# Substitutions in a minibinder against a DUF6525 family protein

The target was a DUF6525 family protein from uncultured Jannaschia sp.

Target sequence: MTRERPDPSAELRASQARRRLMNEYDHLPAELRAWLATAKLQWAPRSAARAWRRALWRGLGRKRRALELMDALEAERIAREGLPYTPPGPDRP

Starting binder: SEKVTIRVDGLDIEVEKSKNPNAPYPYWARRVGGNQWVRLFYFASIEEAKEGARRFVKNFPELFRQ

This is the structural model for those sequences.
Amino acid sequence: MTRERPDPSAELRASQARRRLMNEYDHLPAELRAWLATAKLQWAPRSAARAWRRALWRGLGRKRRALELMDALEAERIAREGLPYTPPGPDRP
Amino acid sequence: SEKVTIRVDGLDIEVEKSKNPNAPYPYWARRVGGNQWVRLFYFASIEEAKEGARRFVKNFPELFRQ
Repeated sequence: MTRERPDPSAELRASQARRRLMNEYDHLPAELRAWLATAKLQWAPRSAARAWRRALWRGLGRKRRALELMDALEAERIAREGLPYTPPGPDRP
Repeated sequence: SEKVTIRVDGLDIEVEKSKNPNAPYPYWARRVGGNQWVRLFYFASIEEAKEGARRFVKNFPELFRQ
């Protein structure tokens, strides 16, 4: 039985980067992870974490209020910069 | 377009590639008949996205019951 050597280094680096991002995502608070899954922008996990901490501070630790502040922050960014993609529609993403 | 249906924890889940040319990780998932698309972060192929969808359904089942 003959085995091939591992994939090229570029493919390995891309795979490792994806794993690191998923690991960072997995260590976020559950409420933030759920929010990110349906967010309109593609947030880097560390950027989302910083915004979340600030939103919790502004909302006096109330998670429902912090999620509203995250929605507002995202809406402000979209208003300034636009979406960089066509958002999902009712029939297709 | 790339679209597959998988079964996870008793739910039928659509996994579909967005046609948006600017989406670096364009795969999304939704319960068949549902209204909520869930972004499958950090996947670049339909095969990765299928595995990611199974994980997301297990981690966030409430997002797939809408």

Every structure and outcome here reflects a computed prediction of the interface, not a lab measurement.

## 1. E48D+F60H

Think of E48D+F60H as neutral for predicted binding. Asp48, in the binder's helix, kept the salt bridge to target Arg18. In a loop, His60 gave up Phe60's contact with target Ala34 but stayed against Arg33 and hydrogen-bonded to it. The starting design remained the parent, the best design so far.

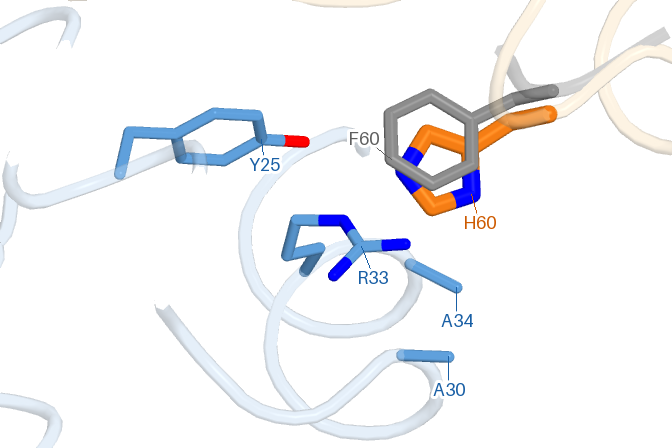
F60H near target Tyr25, Ala30, Arg33 and Ala34, with the old side chain gray, the new one orange and target residues blue. In every panel, a dashed line is a polar contact in that particular model; some don't hold up in repeat predictions, and the text doesn't count them.

## 2. N59E

With N59E, the binder ended up binding far better in the prediction. Asn59, in the helix, had no steady partner, whereas the longer, negatively charged glutamate formed a salt bridge with target Arg33. That pairing probably drove the gain, although binder Glu16 and Lys19 also picked up contacts with target Pro90. This became the parent.

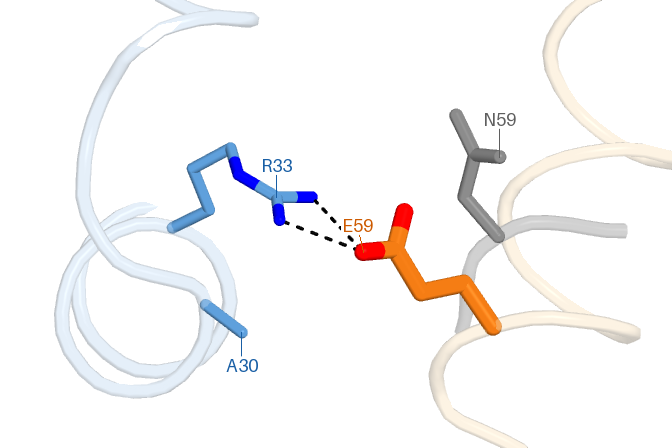
N59E with target Ala30 and Arg33.

## 3. K19S+W28Y

The K19S+W28Y variant was expected to bind more tightly than the parent. Loop residue Ser19 kept the backbone hydrogen bond with target Pro90 but lost lysine's salt bridge to Asp91. On the third strand, Tyr28 covered target Pro88, Gly89 and Pro90, as tryptophan had. These contacts did not explain the gain. Both substitutions were carried forward.

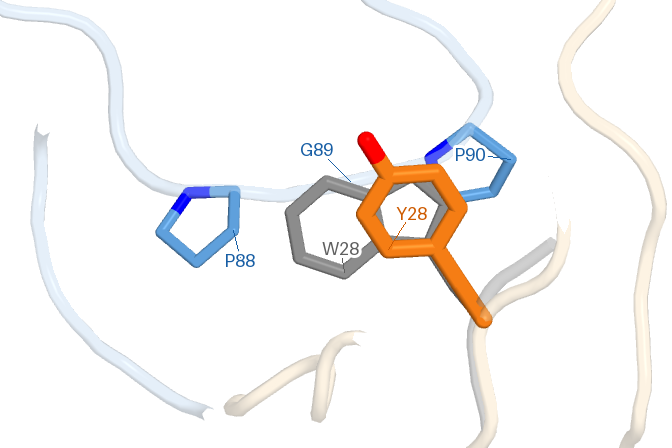
W28Y with target Pro88, Gly89 and Pro90.

## 4. F60E

F60E made for a far worse predicted binder and was dropped. Phe60 had rested against target Ala30, Arg33 and Ala34, while glutamate reached only Ala34 and formed no salt bridge with Arg33. This helical surface seemed to prefer a ring, consistent with the earlier tolerance of histidine.

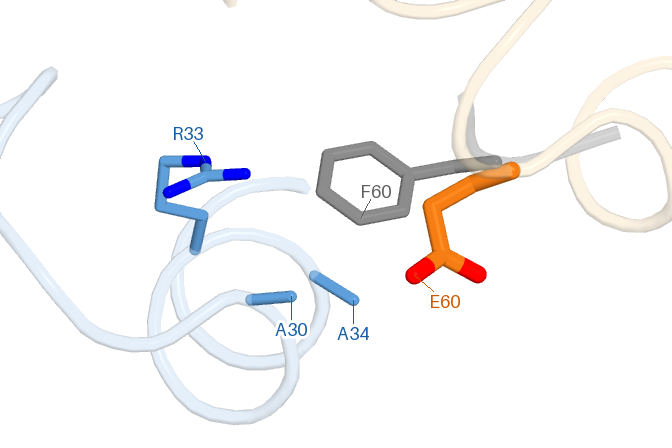
F60E with target Ala30, Arg33 and Ala34.

## 5. E16A+R39H

Relative to the parent, E16A+R39H weakened the modelled interaction. Ala16, on the second strand, still touched target Pro90 and removed a negative charge near Asp91. Loop residue His39 kept the backbone pairing with target Ala37 but lost arginine's hydrogen bond to the Ala39 backbone. That loss was a plausible cause, though not isolated. Neither substitution was kept.

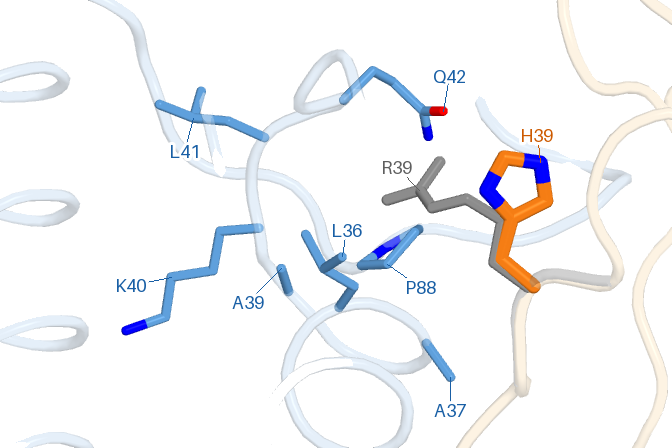
R39H with target Ala37, Ala39, Gln42 and their neighbors.

## 6. W37Y+E59R

Placed in the parent, W37Y+E59R shifted predicted binding sharply for the worse and was discarded. Loop residue Trp37 had lain against target Gly89 and Pro90, and Glu59 had paired with target Arg33. Arginine at 59 might repel that partner, but the variant could not be placed reliably on the target, so its contacts were unknown.

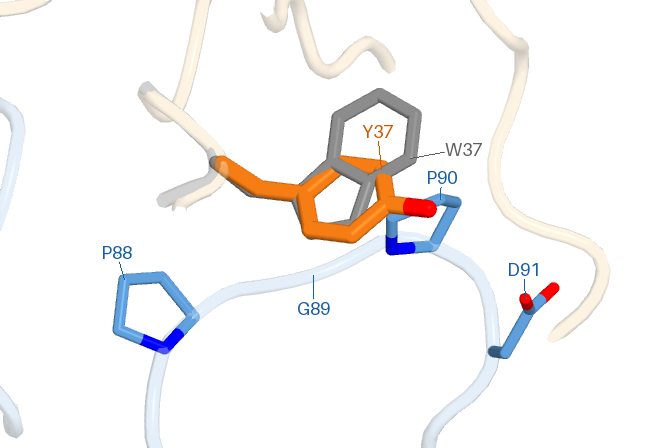
W37Y, overlaid on the parent's pose, with target Pro88 through Asp91.

## 7. Y28F+F43Y

Think of Y28F+F43Y as making little difference to computed binding. Phe28 covered the same target stretch, Pro88 through Pro90, suggesting that the hydroxyl was dispensable. Loop residue Tyr43 met target Met22, as phenylalanine had. The parent stayed unchanged.

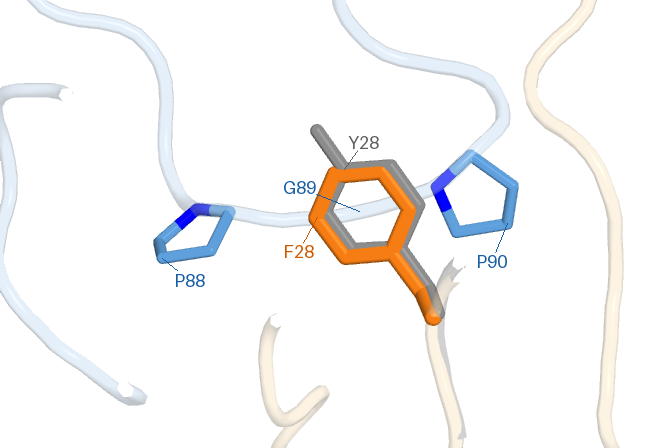
Y28F with target Pro88, Gly89 and Pro90.

## 8. R31K+A44K

As for R31K+A44K, predicted binding ended up worse, and the parent stood. Strand position 31 had no steady target contact either way. Loop residue Lys44 touched target Arg18, as alanine had, but brought a positive charge close to it, and binder Phe43 lost target Met22. Repulsion may have contributed.

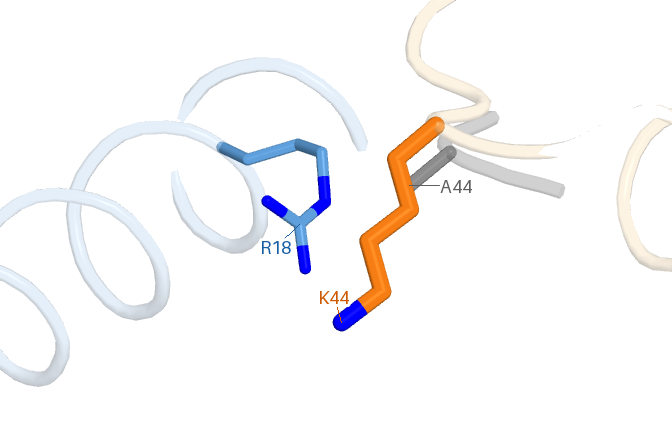
A44K with target Arg18.

## 9. Y42Q+E59M

The Y42Q+E59M variant was expected to bind more weakly than the parent and was set aside. The binder's loop residue Tyr42 had nestled against target Leu21, Met22, Tyr25 and Pro45, a hydrophobic patch where glutamine only grazed Met22. Uncharged Met59 could not keep the salt bridge to target Arg33. Either loss could have mattered.

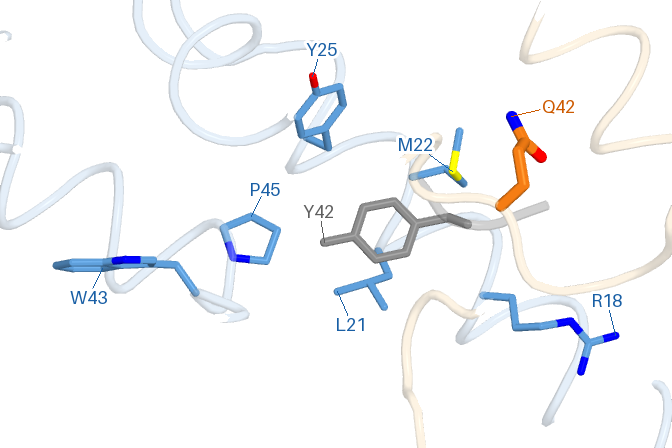
Y42Q with target Arg18, Leu21, Met22, Tyr25, Trp43 and Pro45.

## 10. A23K+P24I

A23K+P24I made for a better predicted binder. Both loop positions had previously offered little or no contact. The long Lys23 side chain hydrogen-bonded to the target backbone at Pro87 and Gly89 and formed a salt bridge with Asp91. Ile24 leaned on target Gln42 and hydrogen-bonded to it through its own backbone. These additions apparently outweighed some packing lost by binder Phe41 and Tyr42, and the pair joined the parent.

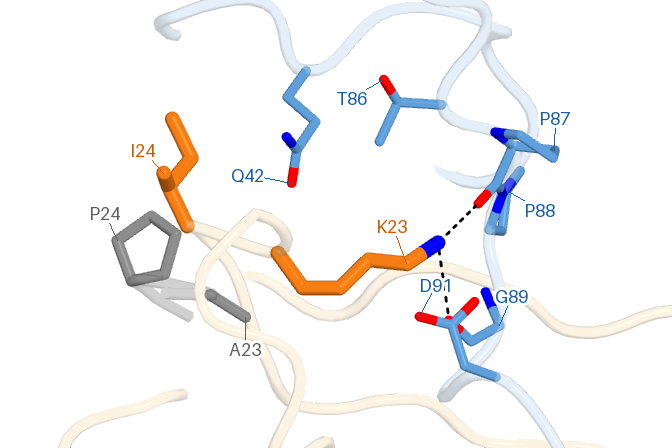
A23K+P24I with target Gln42, Thr86 through Gly89, and Asp91.

## 11. D9A+F43V

Relative to the parent, D9A+F43V strengthened the modelled interaction, and both were kept. Loop position 9 made no steady target contact before or after. Phe43 had covered target Arg18, Leu21 and Met22, while valine only brushed Arg18 and Met22. Binder Tyr42, however, left target Asp26, regained Leu21 and Pro45, and made a backbone hydrogen bond to Arg18. A smaller neighbor may have let it settle, though D9A could also have contributed.

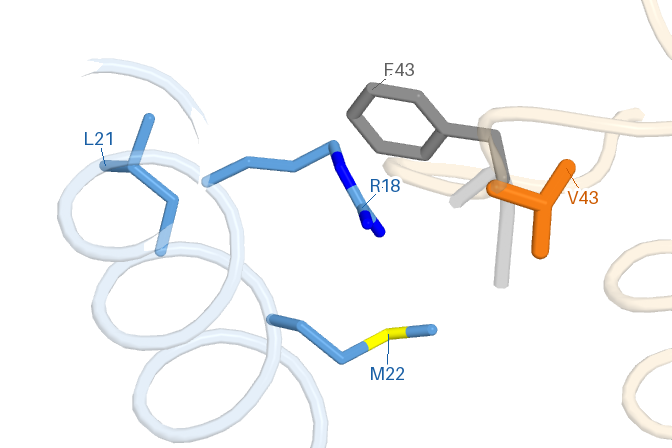
F43V with target Arg18, Leu21 and Met22.

## 12. R39Q+A44S

In the parent, R39Q+A44S caused a large unfavorable shift in predicted binding and was dropped. Arg39 had been hydrogen-bonding to the target backbone at Leu36, Ala39, Leu41 and Thr86, a job suited to its long reach and guanidinium group. Glutamine lost that network and bonded to target Gln42 instead. Ser44 only skimmed target Arg18, where alanine had packed, so the cost may have been shared.

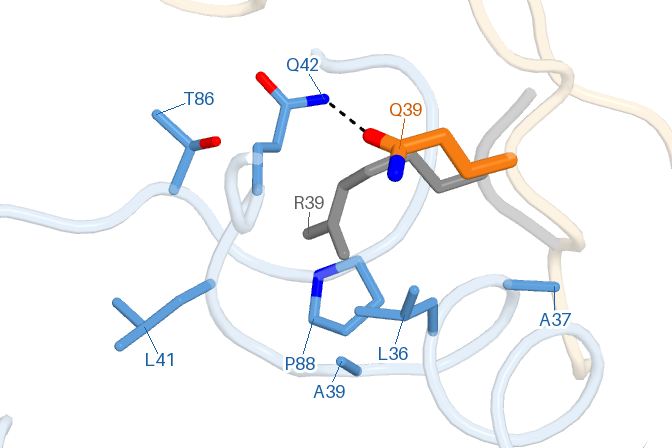
R39Q with target Leu36, Ala39, Leu41, Gln42, Thr86 and their neighbors.

## 13. A44L+E59P

Think of A44L+E59P as a major downgrade to predicted binding. Leu44 preserved the contact with target Arg18, but Pro59 lost the salt bridge to target Arg33, and proline can also distort a helix. Binder Asn22, Ile24 and Tyr25 lost contacts with target Gln42 as well. Neither substitution was tested alone or kept.

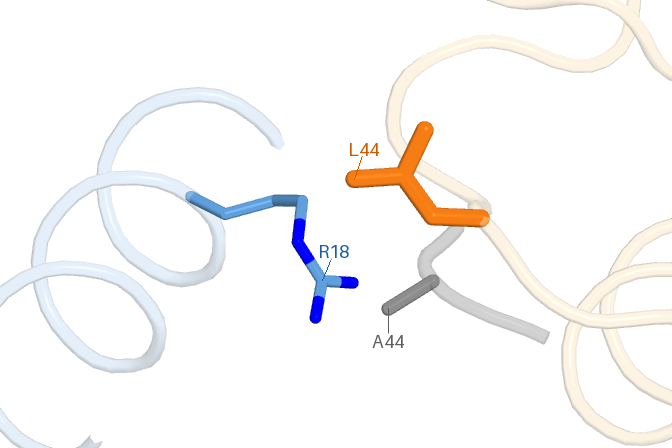
A44L with target Arg18.

## 14. N20Y+Y25F

With N20Y+Y25F, computed binding ended up far worse, so the parent stood. Loop residue Asn20 had only grazed target Pro90, whereas tyrosine spread over Pro87, Pro90, Asp91 and Arg92 and bonded to the Gly89 backbone. Binder residue 25 switched from target Gln42 to Thr86, and binder Asn22 and Lys23 lost hydrogen bonds to target Gln42 and Pro87, respectively. Rearranging this loop may have cost more than the new contacts supplied.

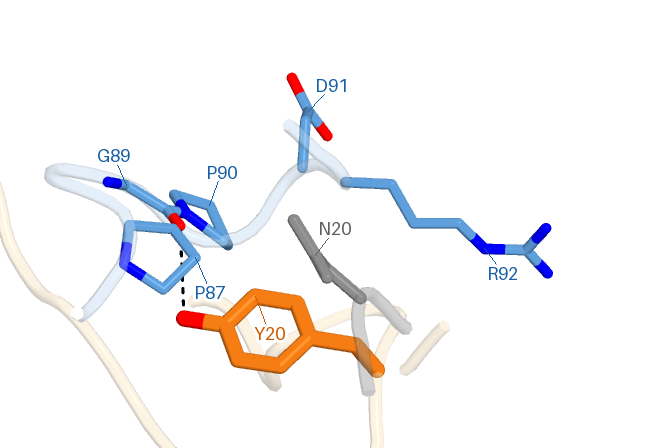
N20Y with target Pro87 and Gly89 through Arg92.

## 15. E48L

The E48L variant was expected to bind more weakly than the parent and was not kept. Leucine lost the salt bridge to target Arg18 and found no steady replacement, while binder Tyr42 lost its backbone hydrogen bond to that arginine. Since aspartate had been tolerated, the negative charge seemed to be what mattered.

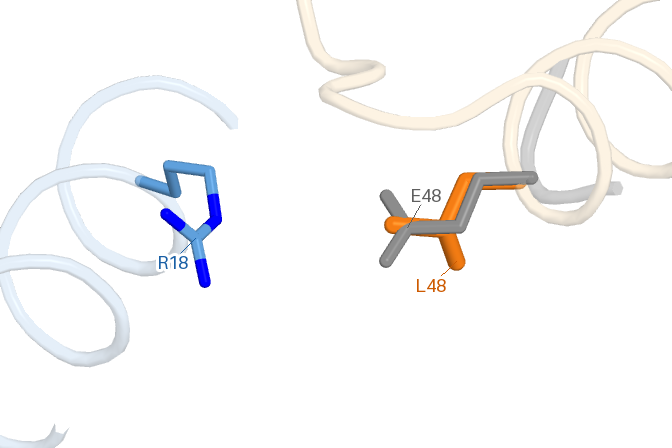
E48L with target Arg18.

## 16. I24N+R39F

I24N+R39F made for a much poorer predicted binder and was discarded. Asn24 retained the backbone hydrogen bond to target Gln42 but not isoleucine's packing. Phe39 still touched target Ala37 and Gln42, but its ring could not donate arginine's hydrogen bonds to the target backbone. This echoed histidine and glutamine at 39, although each came with a second substitution.

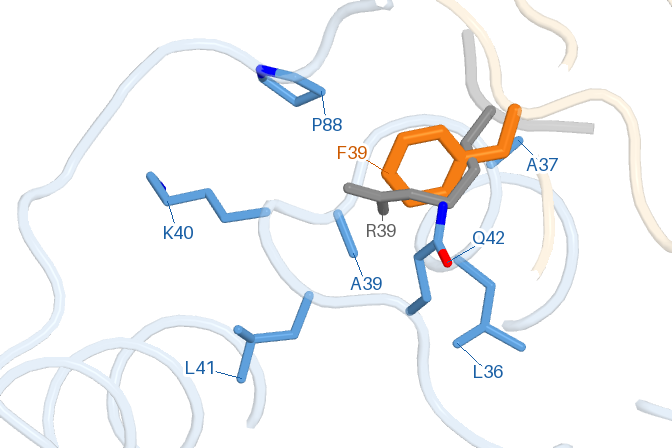
R39F with target Leu36, Ala37, Ala39 through Gln42, and Pro88.

## 17. S18A

Relative to the parent, S18A made the modelled interaction far weaker and was dropped. Alanine at this loop position still touched target Pro90 but lacked the hydroxyl that had bonded to its backbone. Other contacts went too, including binder Arg55's salt bridge with target Asp26, suggesting that the serine helped position the wider interface.

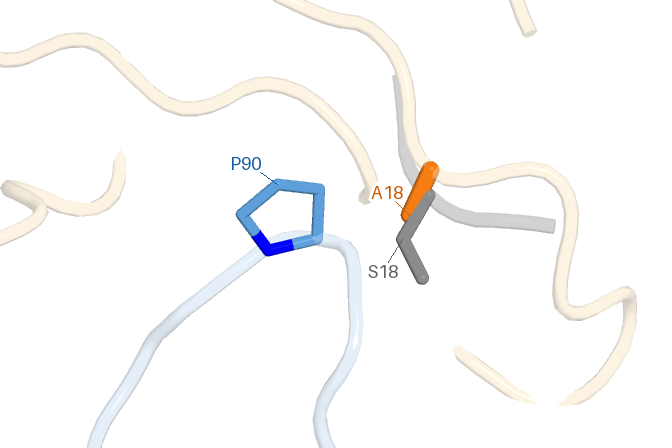
S18A with target Pro90.

## 18. S18M

Placed in the parent, S18M shifted predicted binding steeply downward and was not kept. Methionine touched target Gly89, Pro90 and Asp91 but lost serine's hydrogen bond, and binder Lys23 lost its bonds to the target backbone. With both a smaller and a larger replacement faring badly, the missing hydroxyl was the likeliest explanation.

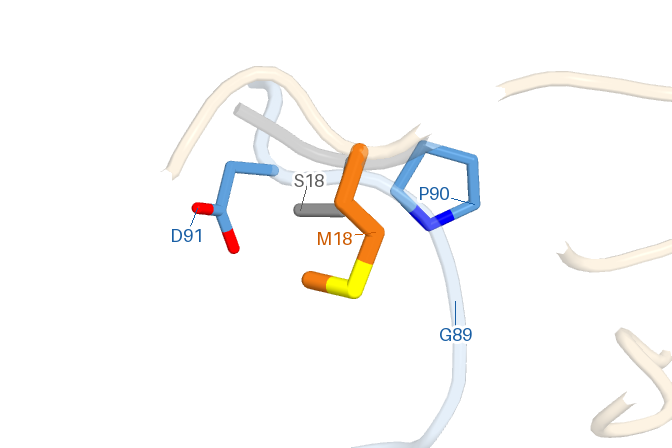
S18M with target Gly89, Pro90 and Asp91.

## The best design and what this target wants

The best design came from trial 11 and carried D9A+K19S+A23K+P24I+W28Y+F43V+N59E. It was predicted to bind far better than the start, with a confidently modelled interface.

Final binder: SEKVTIRVAGLDIEVEKSSNPNKIYPYYARRVGGNQWVRLFYVASIEEAKEGARRFVKEFPELFRQ

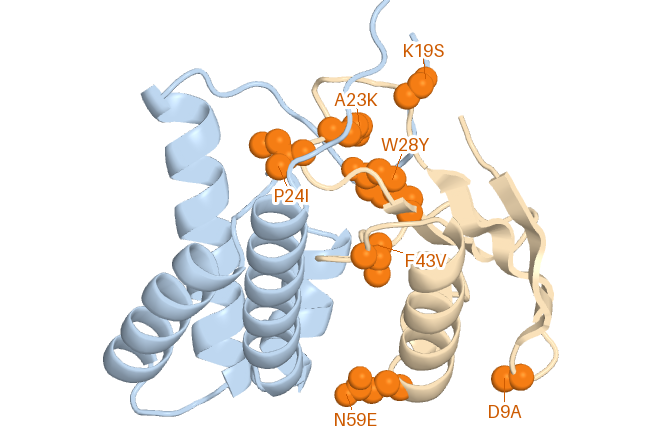
The final complex, with the target pale blue, the binder pale orange and side chains that differ from the start as orange spheres.

Along the target's helices, the predictions favored complementary charge: acids at binder positions 48 and 59 faced target Arg18 and Arg33. They also favored rings on the nearby nonpolar surfaces, with binder Tyr42 on the patch around target Met22, and binder Phe60 against target Ala30, Arg33 and Ala34.

Against the target's loops, they favored side chains that donate hydrogen bonds to exposed backbone. Binder Ser18 was the clearest case, while support for Arg39 and Lys23 came from paired substitutions. Binder Ile24 rested on target Gln42, and aromatics at binder positions 28 and 37 covered target Pro88 through Pro90.

The predictions argued against removing those acids or donors, or putting glutamate at binder position 60. Less certainly, they disfavored lysine at 44 and a bulky residue at 20. Extra packing did not rescue variants that lost the existing hydrogen bonds.